Fitting a helical minibinder to a polar surface of MarR

This site on MarR, a DNA-binding transcriptional repressor from Eubacteriales, posed a problem of mixed chemistry: small nonpolar patches lay among charged and hydroxyl-bearing side chains, which are costly to bury without partners. All structures and binding outcomes described here were computed, not measured.

Target sequence: MQSTYILSRKIQKLSNTITQRRNRDLKKLGLTAEQADALLFFHAHPESAAADLKTHLSVTHQAARAIVERMVNKGLLITRVSSHDARYKVVTLTAQGEELHETMQRNCTDFGDVLLDHISAEERDTLLKLITQTLDNLKNS

Starting binder sequence: MLSRPERVRRALRRARRLIREGAREIRRLPPRDAADGMRALFLAVIRLGRRLGVPPLTNEEQARLYEAIDREVRR

Structure prediction before any mutation:
């Protein structure tokens, strides 16, 4: 019971630490967590409208539009008319937005290397398996 | 050495050729890959302009560029 409690506490601390480091890196790039998520979304989902961000971030329609408008004002996103439907405006990254996305991807890779440093490939596989099992245990409870 | 207006006109001619040729290649791709191809072409045109000394495009100009690429791909 004590070791079970300690493990649960360590997992929570790990999650908090990961979040703090990500937010620190994003702050250096001038991004909020929401803006970073939006940049990733529109990079991964071309031909998407501002409203499609609503479902992805679980925010209101008005909040999704406000996020996109702010990022347009920052020079990271543009809106354009889709050739498939002239009534349909799609959101696209600017050249500056694409460069920022590349920096974010490099930071993510560098973080993964730090997180898993001195952990062998076999140990990484075991860790993934054990974390997945604990998540499944909670889902079935 | 070319004057600024001459560099801009030369850049426009080269950009139009790059868009036509790139769009032709994108039309040969599976529809699923077309958006990635358009992104790559967009960035290639931006890099061409930088190499030729053309001022950076405004957000509006970048939107017009994407729309021009989209039109060429659908041709």
């Amino acid at each position: 019971m004590q070791s079970t409690y300690i493990l649960s506490r360590k997992i929570q601390k790990l999650s908090n630490t990961i979040t703090q480091r990500r937010n620190r890196d994003l702050k250096k790039l001038g991004l909020t967590a929401e803006q970073a998520d939006a940049l990733l979304f529109f990079h991964a989902h071309p031909e998407s409208a501002a409203a499609d961000l609503k479902t992805h971030l679980s925010v209101t329609h008005q909040a999704a539009r406000a996020i996109v408008e702010r990022m347009v004002n920052k020079g990271l996103l543009i809106t354009r008319v889709s050739s498939h439907d002239a009534r349909y405006k799609v959101v696209t990254l600017t050249a500056q937005g694409e460069e920022l996305h590349e920096t974010m991807q490099r930071n993510c890779t560098d973080f993964g290397d730090v997180l898993l440093d001195h952990i062998s490939a076999e140990e990484r596989d075991t860790l993934l398996k054990l974390i997945t099992q604990t998540l499944d245990n909670l889902k079935n409870s | 050495m070319l004057s600024r207006p001459e560099r801009v006109r030369r850049a426009l001619r080269r950009a139009r050729r790059l868009i036509r040729e790139g769009a032709r290649e994108i039309r040969r791709l599976p529809p699923r890959d077309a958006a990635d191809g358009m992104r790559a072409l967009f960035l290639a045109v931006i890099r061409l302009g930088r190499r030729l000394g053309v001022p950076p495009l405004t957000n509006e100009e970048q939107a017009r560029l994407y729309e021009a690429i989209d039109r060429e791909v659908r041709r």

The binder met the target with its second and third helices. Residues below are the binder's unless assigned to the target.

In the first trial, Leu43Met + Gln62Met + Tyr66Phe was predicted to reduce affinity greatly relative to the start. Leu43 had rested on target Ala95 and Glu98, Gln62 had hydrogen-bonded to the target Ala95 backbone, and Tyr66 had lain against target Arg80 and Thr92. The variant could not be placed reliably, so blaming its lost polar groups remained conjecture.

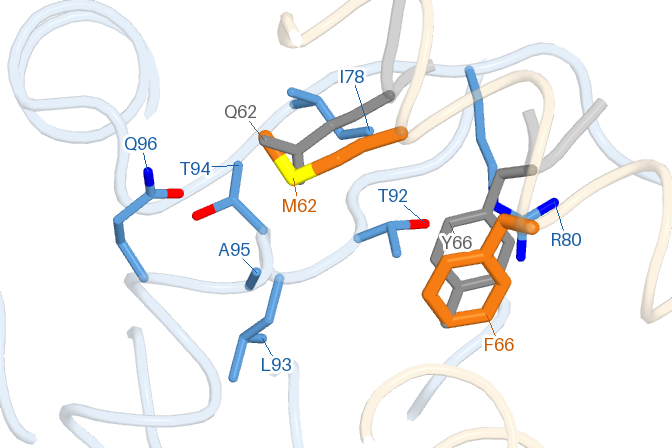
Tyr66Phe and Gln62Met near target Arg80, Thr92 and Ala95, with old side chains gray, new ones orange and target residues blue. These views use one predicted model apiece and draw its polar contacts as dashes; the text follows the consensus of the predictions, so the two can differ.

Phe42Tyr + Glu67Ala + Arg74Val appeared in the model to impair binding severely, and no dependable arrangement emerged. The mutations added a hydroxyl to a ring that had met target Ala95, removed a side chain that had hydrogen-bonded to the target Val81 backbone, and shortened one that had reached target Ser83.

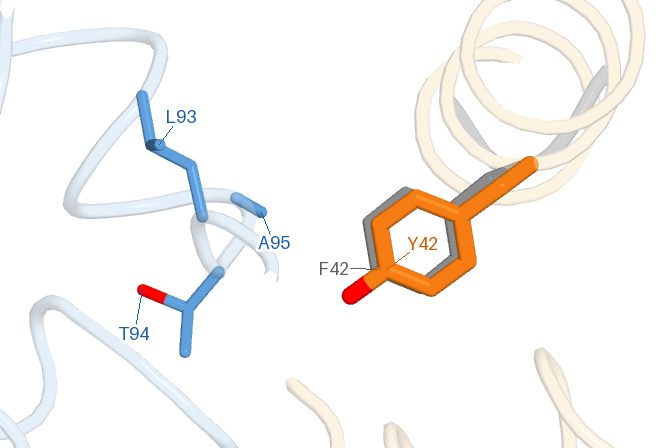
Phe42Tyr near target Leu93, Thr94 and Ala95.

The Asn59Tyr + Glu67Ser + Asp70Glu variant was predicted to bind less strongly than the start. On helix 3, Tyr59 traded a hydrogen bond to the target Val72 backbone for bonds to target Thr79, while Ser67 lost hold of target Val81. Glu70 kept the salt bridge to target Arg80 but approached target Glu47, a possible repulsion even though Arg74 now paired with that acid.

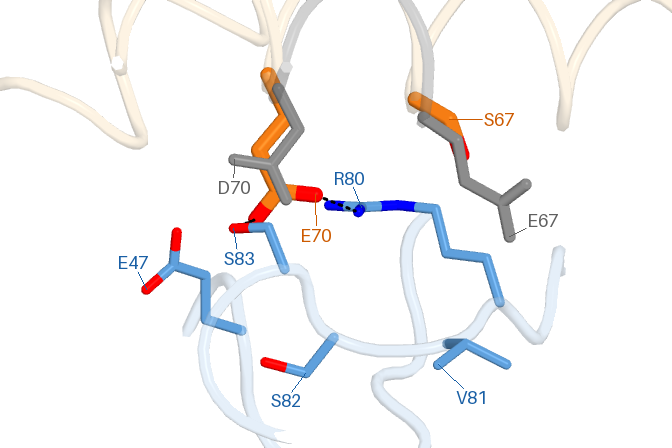
Asp70Glu and Glu67Ser near target Glu47, Arg80, Val81 and Ser83.

Phe42Leu + Gln62Met + Glu67Ala was computed to be a strongly affinity-reducing change. Methionine and alanine lack the polar groups of Gln62 and Glu67, which had bonded to the target's backbone, and leucine offers less surface than phenylalanine. The new contacts were too uncertain to interpret.

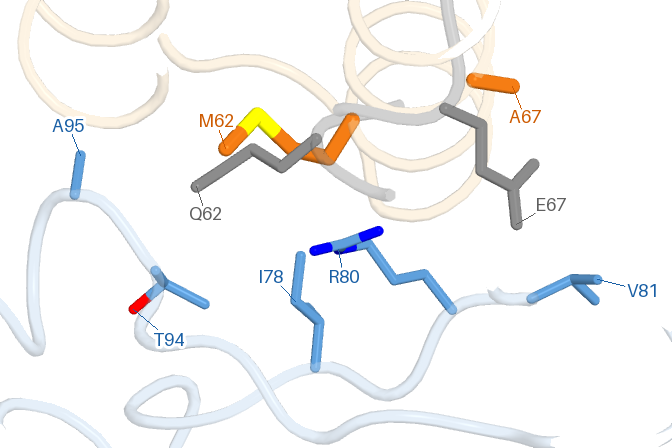
Gln62Met and Glu67Ala, overlaid on the earlier pose, near target Arg80, Val81 and Ala95.

Leu18Met + Asn59Ala + Arg74Tyr appeared to improve predicted binding, and the variant became the best design so far. The contacts did not explain this. Met18, on helix 1, made no lasting target contact; Ala59 gave up the hydrogen bond to target Val72 and only grazed target Ile78; Tyr74 merely brushed target Ser83 and His84.

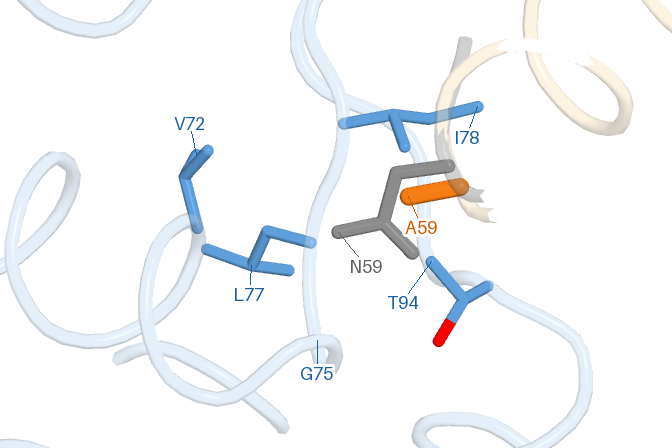
Asn59Ala near target Val72, Gly75 and Ile78.

With Ile46Phe + Gln62Tyr + Tyr66Arg, the binder was expected to bind far less strongly than the best design so far. Ile46 and Gln62 had both sat against target Ala95, where rings may have been too bulky, and Arg66 may have repelled target Arg80. No reliable structure was available to check either idea.

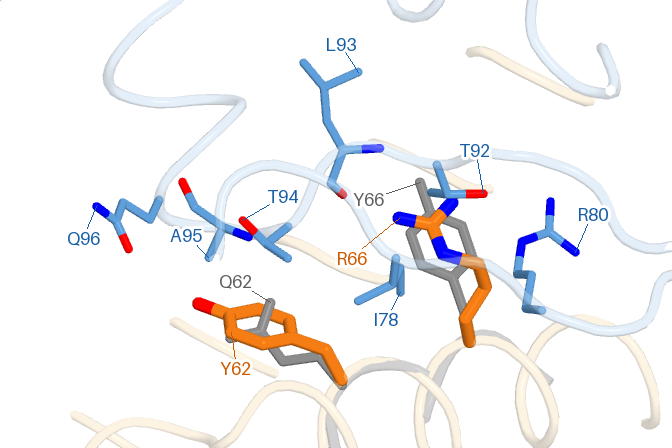
Gln62Tyr and Tyr66Arg, overlaid on the earlier pose, near target Arg80, Thr92 and Ala95.

Ala59Lys + Gln62Asn + Tyr66His brought a large fall in predicted affinity and left the binder's placement unresolved. The shorter amide might have missed the target Ala95 backbone, and histidine might have covered less of target Arg80 and Thr92. Lysine added charge beside target Ile78.

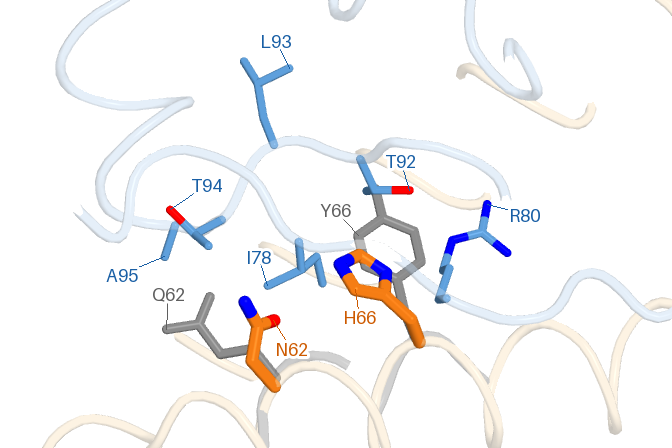
Tyr66His and Gln62Asn, overlaid on the earlier pose, near target Arg80, Thr92 and Ala95.

Arg39Phe + Ala59Val + Ala63Phe appeared to weaken modelled binding greatly. Arg39, on helix 2, had hydrogen-bonded to the target His43 backbone and paired with target Glu98, neither of which a phenyl ring can do. Both alanines had skimmed target Ile78, so crowding was also possible, although the new geometry was uncertain.

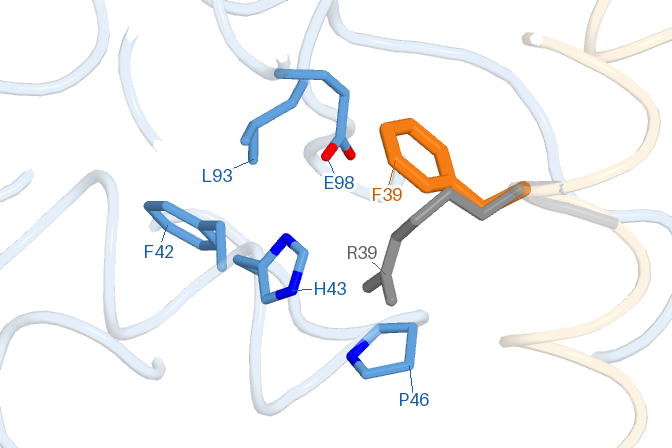
Arg39Phe, overlaid on the earlier pose, near target His43, Pro46 and Glu98.

The Arg39Ile + Phe42Met + Leu43Phe variant was predicted to bind much less strongly than the best design so far, with no trustworthy orientation. It removed the same arginine while reshaping the helix 2 face that had fitted against target Thr94, Ala95 and Glu98.

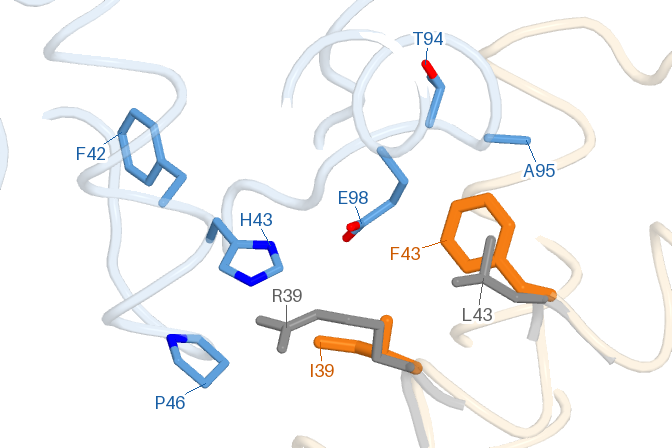
Arg39Ile and Leu43Phe, overlaid on the earlier pose, near target His43, Ala95 and Glu98.

Leu48Thr + Gln62Ser + Tyr66Trp was computed to enhance affinity, and all three mutations were carried forward. Trp66 kept the tyrosine's contacts with target Arg80 and Thr92, extended to target Ile78, and hydrogen-bonded to target Thr92 and the target Leu93 backbone. Ser62 preserved the contact with target Thr94 and the bond to target Ala95, while Thr48 stayed off the interface. On helix 2, Arg39 lost its salt bridge to target Glu98 but met target Pro46, and Phe42 reached target Glu98. The broad indole ring, with its NH donor, was a plausible source of the gain but was not tested alone.

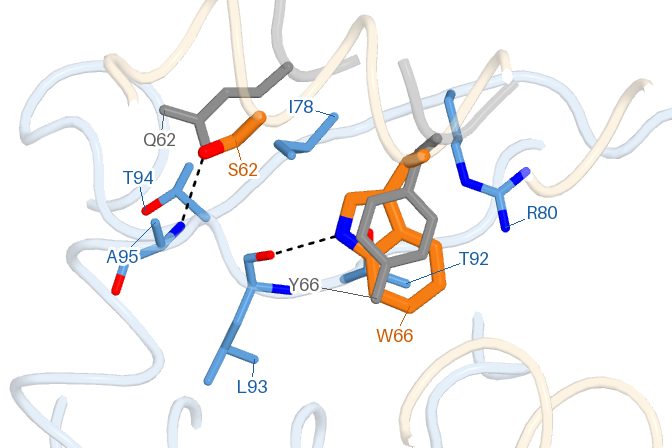
Tyr66Trp and Gln62Ser near target Ile78, Arg80, Thr92, Leu93 and Ala95.

Leu43Lys + Arg47Phe + Arg50Ala appeared in the calculation to impair binding badly, yielding no credible complex. Leu43 had leaned on target Glu98, Arg47 had paired with target Glu102, and Arg50 with target Glu99 and Glu102. The new lysine presumably could not replace the arginines along this acidic helix.

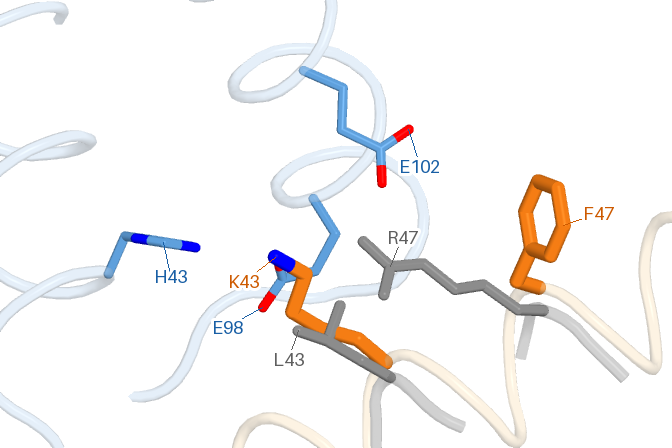
Leu43Lys and Arg47Phe near target His43, Glu98 and Glu102.

The Asp36Asn + Arg39Phe + Arg50Trp variant was expected to bind far more weakly than the best design so far. Its placement was uncertain. Neutralizing Asp36 could have eased repulsion from target Glu47, but aromatic rings replaced the arginines that had engaged target His43, Glu99 and Glu102, probably at greater cost.

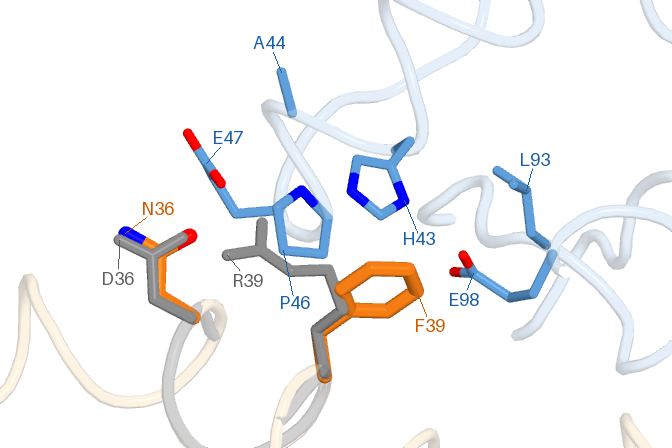
Arg39Phe and Asp36Asn, overlaid on the earlier pose, near target His43, Pro46 and Glu47.

Ala34Arg + Ser62Gln + Trp66Tyr was predicted to reduce affinity. Arg34 found no lasting partner, and Gln62 made the same contacts as serine. Tyr66 lost the contact with target Ile78 and the hydrogen bonds to target Thr92 and Leu93, which may have outweighed the restored salt bridge between Arg39 and target Glu98.

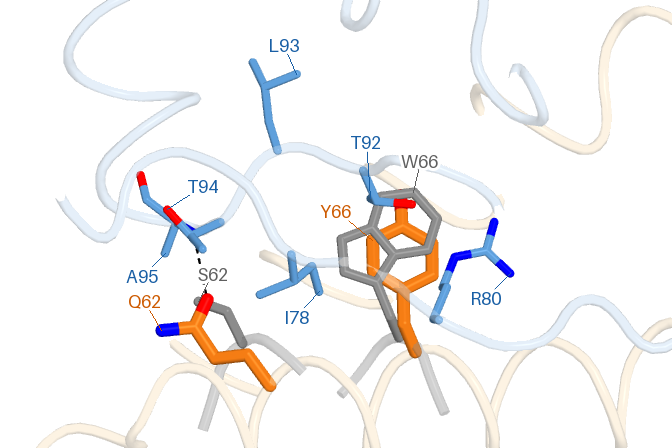
Trp66Tyr and Ser62Gln near target Ile78, Thr92, Leu93 and Ala95.

Arg39Val + Ala59Ile + Ala63Phe appeared to impair computed binding greatly, and the complex was poorly defined. Valine's side chain could not reproduce the hydrogen bond to target His43. Ala63 had by now settled against target Ile78, with Ala59 nearby, so larger residues may have pushed helix 3 away.

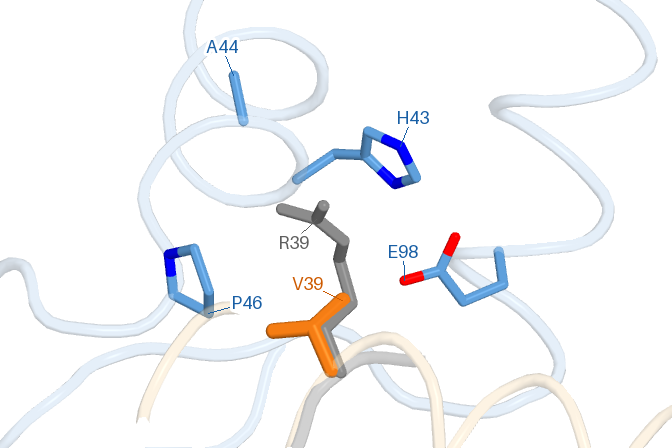
Arg39Val, overlaid on the earlier pose, near target His43, Pro46 and Glu98.

With Asp36Glu + Arg50Ala + Leu57Phe, predicted binding was far weaker than for the best design so far. None of the new residues touched the target consistently. The like-charge encounter with target Glu47 disappeared, but so did the Arg50 salt bridges, the contact of loop residue Leu57 with target Ala95, and the hydrogen bond from Trp66 to target Thr92.

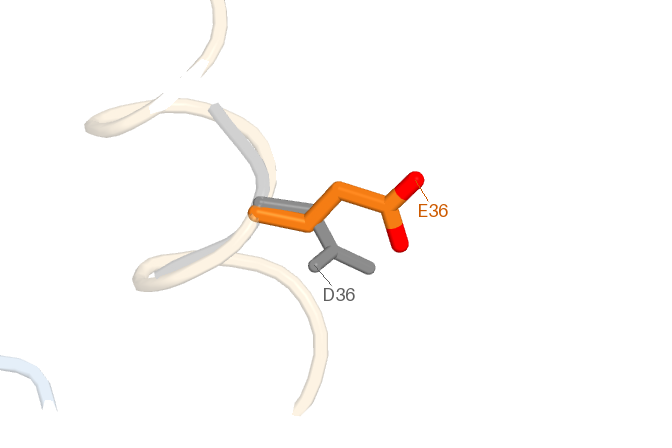
Asp36Glu, with the old binder overlaid on the new pose and no target residue near enough to draw.

Pro5Ala + Ala35Gly + Trp66Tyr was modelled as a strongly affinity-reducing change. Position 5 lay off the interface on helix 1, Gly35 retained little of the alanine's contact with target Pro46 and Glu47, and Tyr66 again lacked the tryptophan's hydrogen bonds. Glycine may also have loosened helix 2.

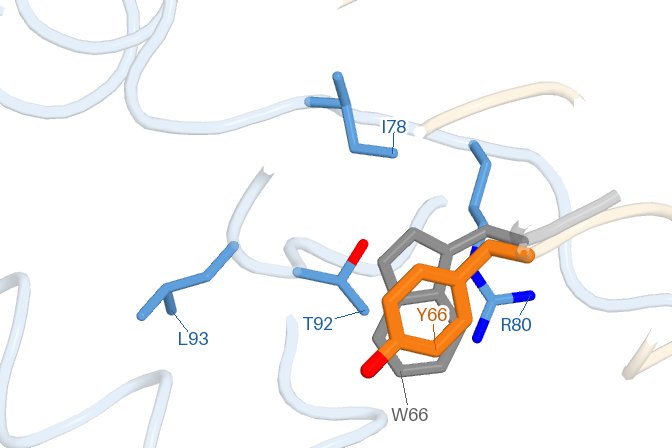
Trp66Tyr near target Ile78, Arg80, Thr92 and Leu93.

Asp36Ile + Arg47Trp + Asp70Asn appeared to impair predicted binding severely, leaving no convincing fit. It removed the acid near target Glu47, but also the charges that had paired Arg47 with target Glu102 and Asp70 with target Arg80. Asparagine might still hydrogen-bond to target Ser83, but cannot form a salt bridge.

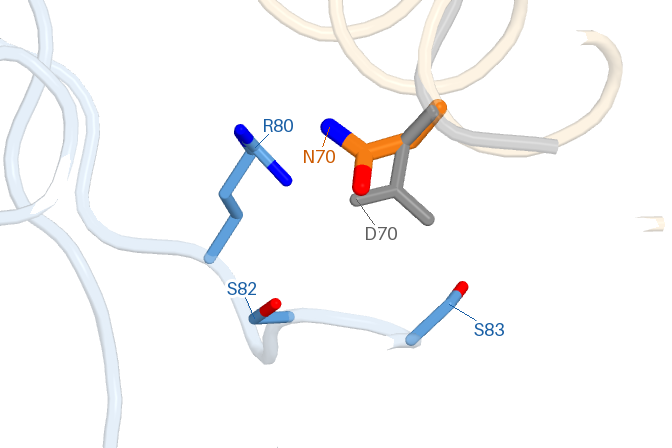
Asp70Asn, overlaid on the earlier pose, near target Arg80, Ser82 and Ser83.

The best design overall came from the tenth trial and carried Leu18Met + Leu48Thr + Asn59Ala + Gln62Ser + Tyr66Trp + Arg74Tyr. Its interface was confidently modelled, and its predicted binding was far better than that of the start.

Final binder sequence: MLSRPERVRRALRRARRMIREGAREIRRLPPRDAADGMRALFLAVIRTGRRLGVPPLTAEESARLWEAIDREVYR

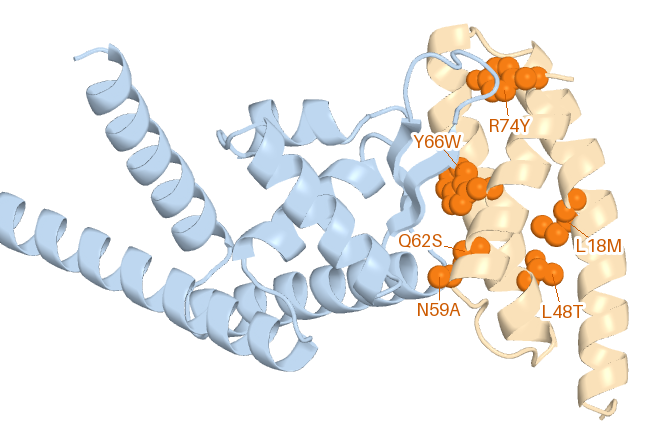
The whole final complex, with the target pale blue, the binder pale orange and side chains that differ from the start as orange spheres.

Because mutations always came in groups, the preferences at single positions remained inferences. On helix 3, the predictions favored tryptophan at 66, spanning target Ile78, Arg80 and Thr92; serine or glutamine at 62, bonding to the target Ala95 backbone; small residues at 59 and 63; and aspartate at 70, facing target Arg80 and Ser83. On helix 2, they favored arginine at 39 for the target His43 backbone, arginines at 47 and 50 for the target's acidic helix, and nonpolar packing from Ala35, Phe42, Leu43 and Ile46, joined by Leu57 in the loop. They disfavored combinations that removed those arginines, added bulk at 59 or 63, shrank the ring at 66, or lengthened or neutralized the acid at 70.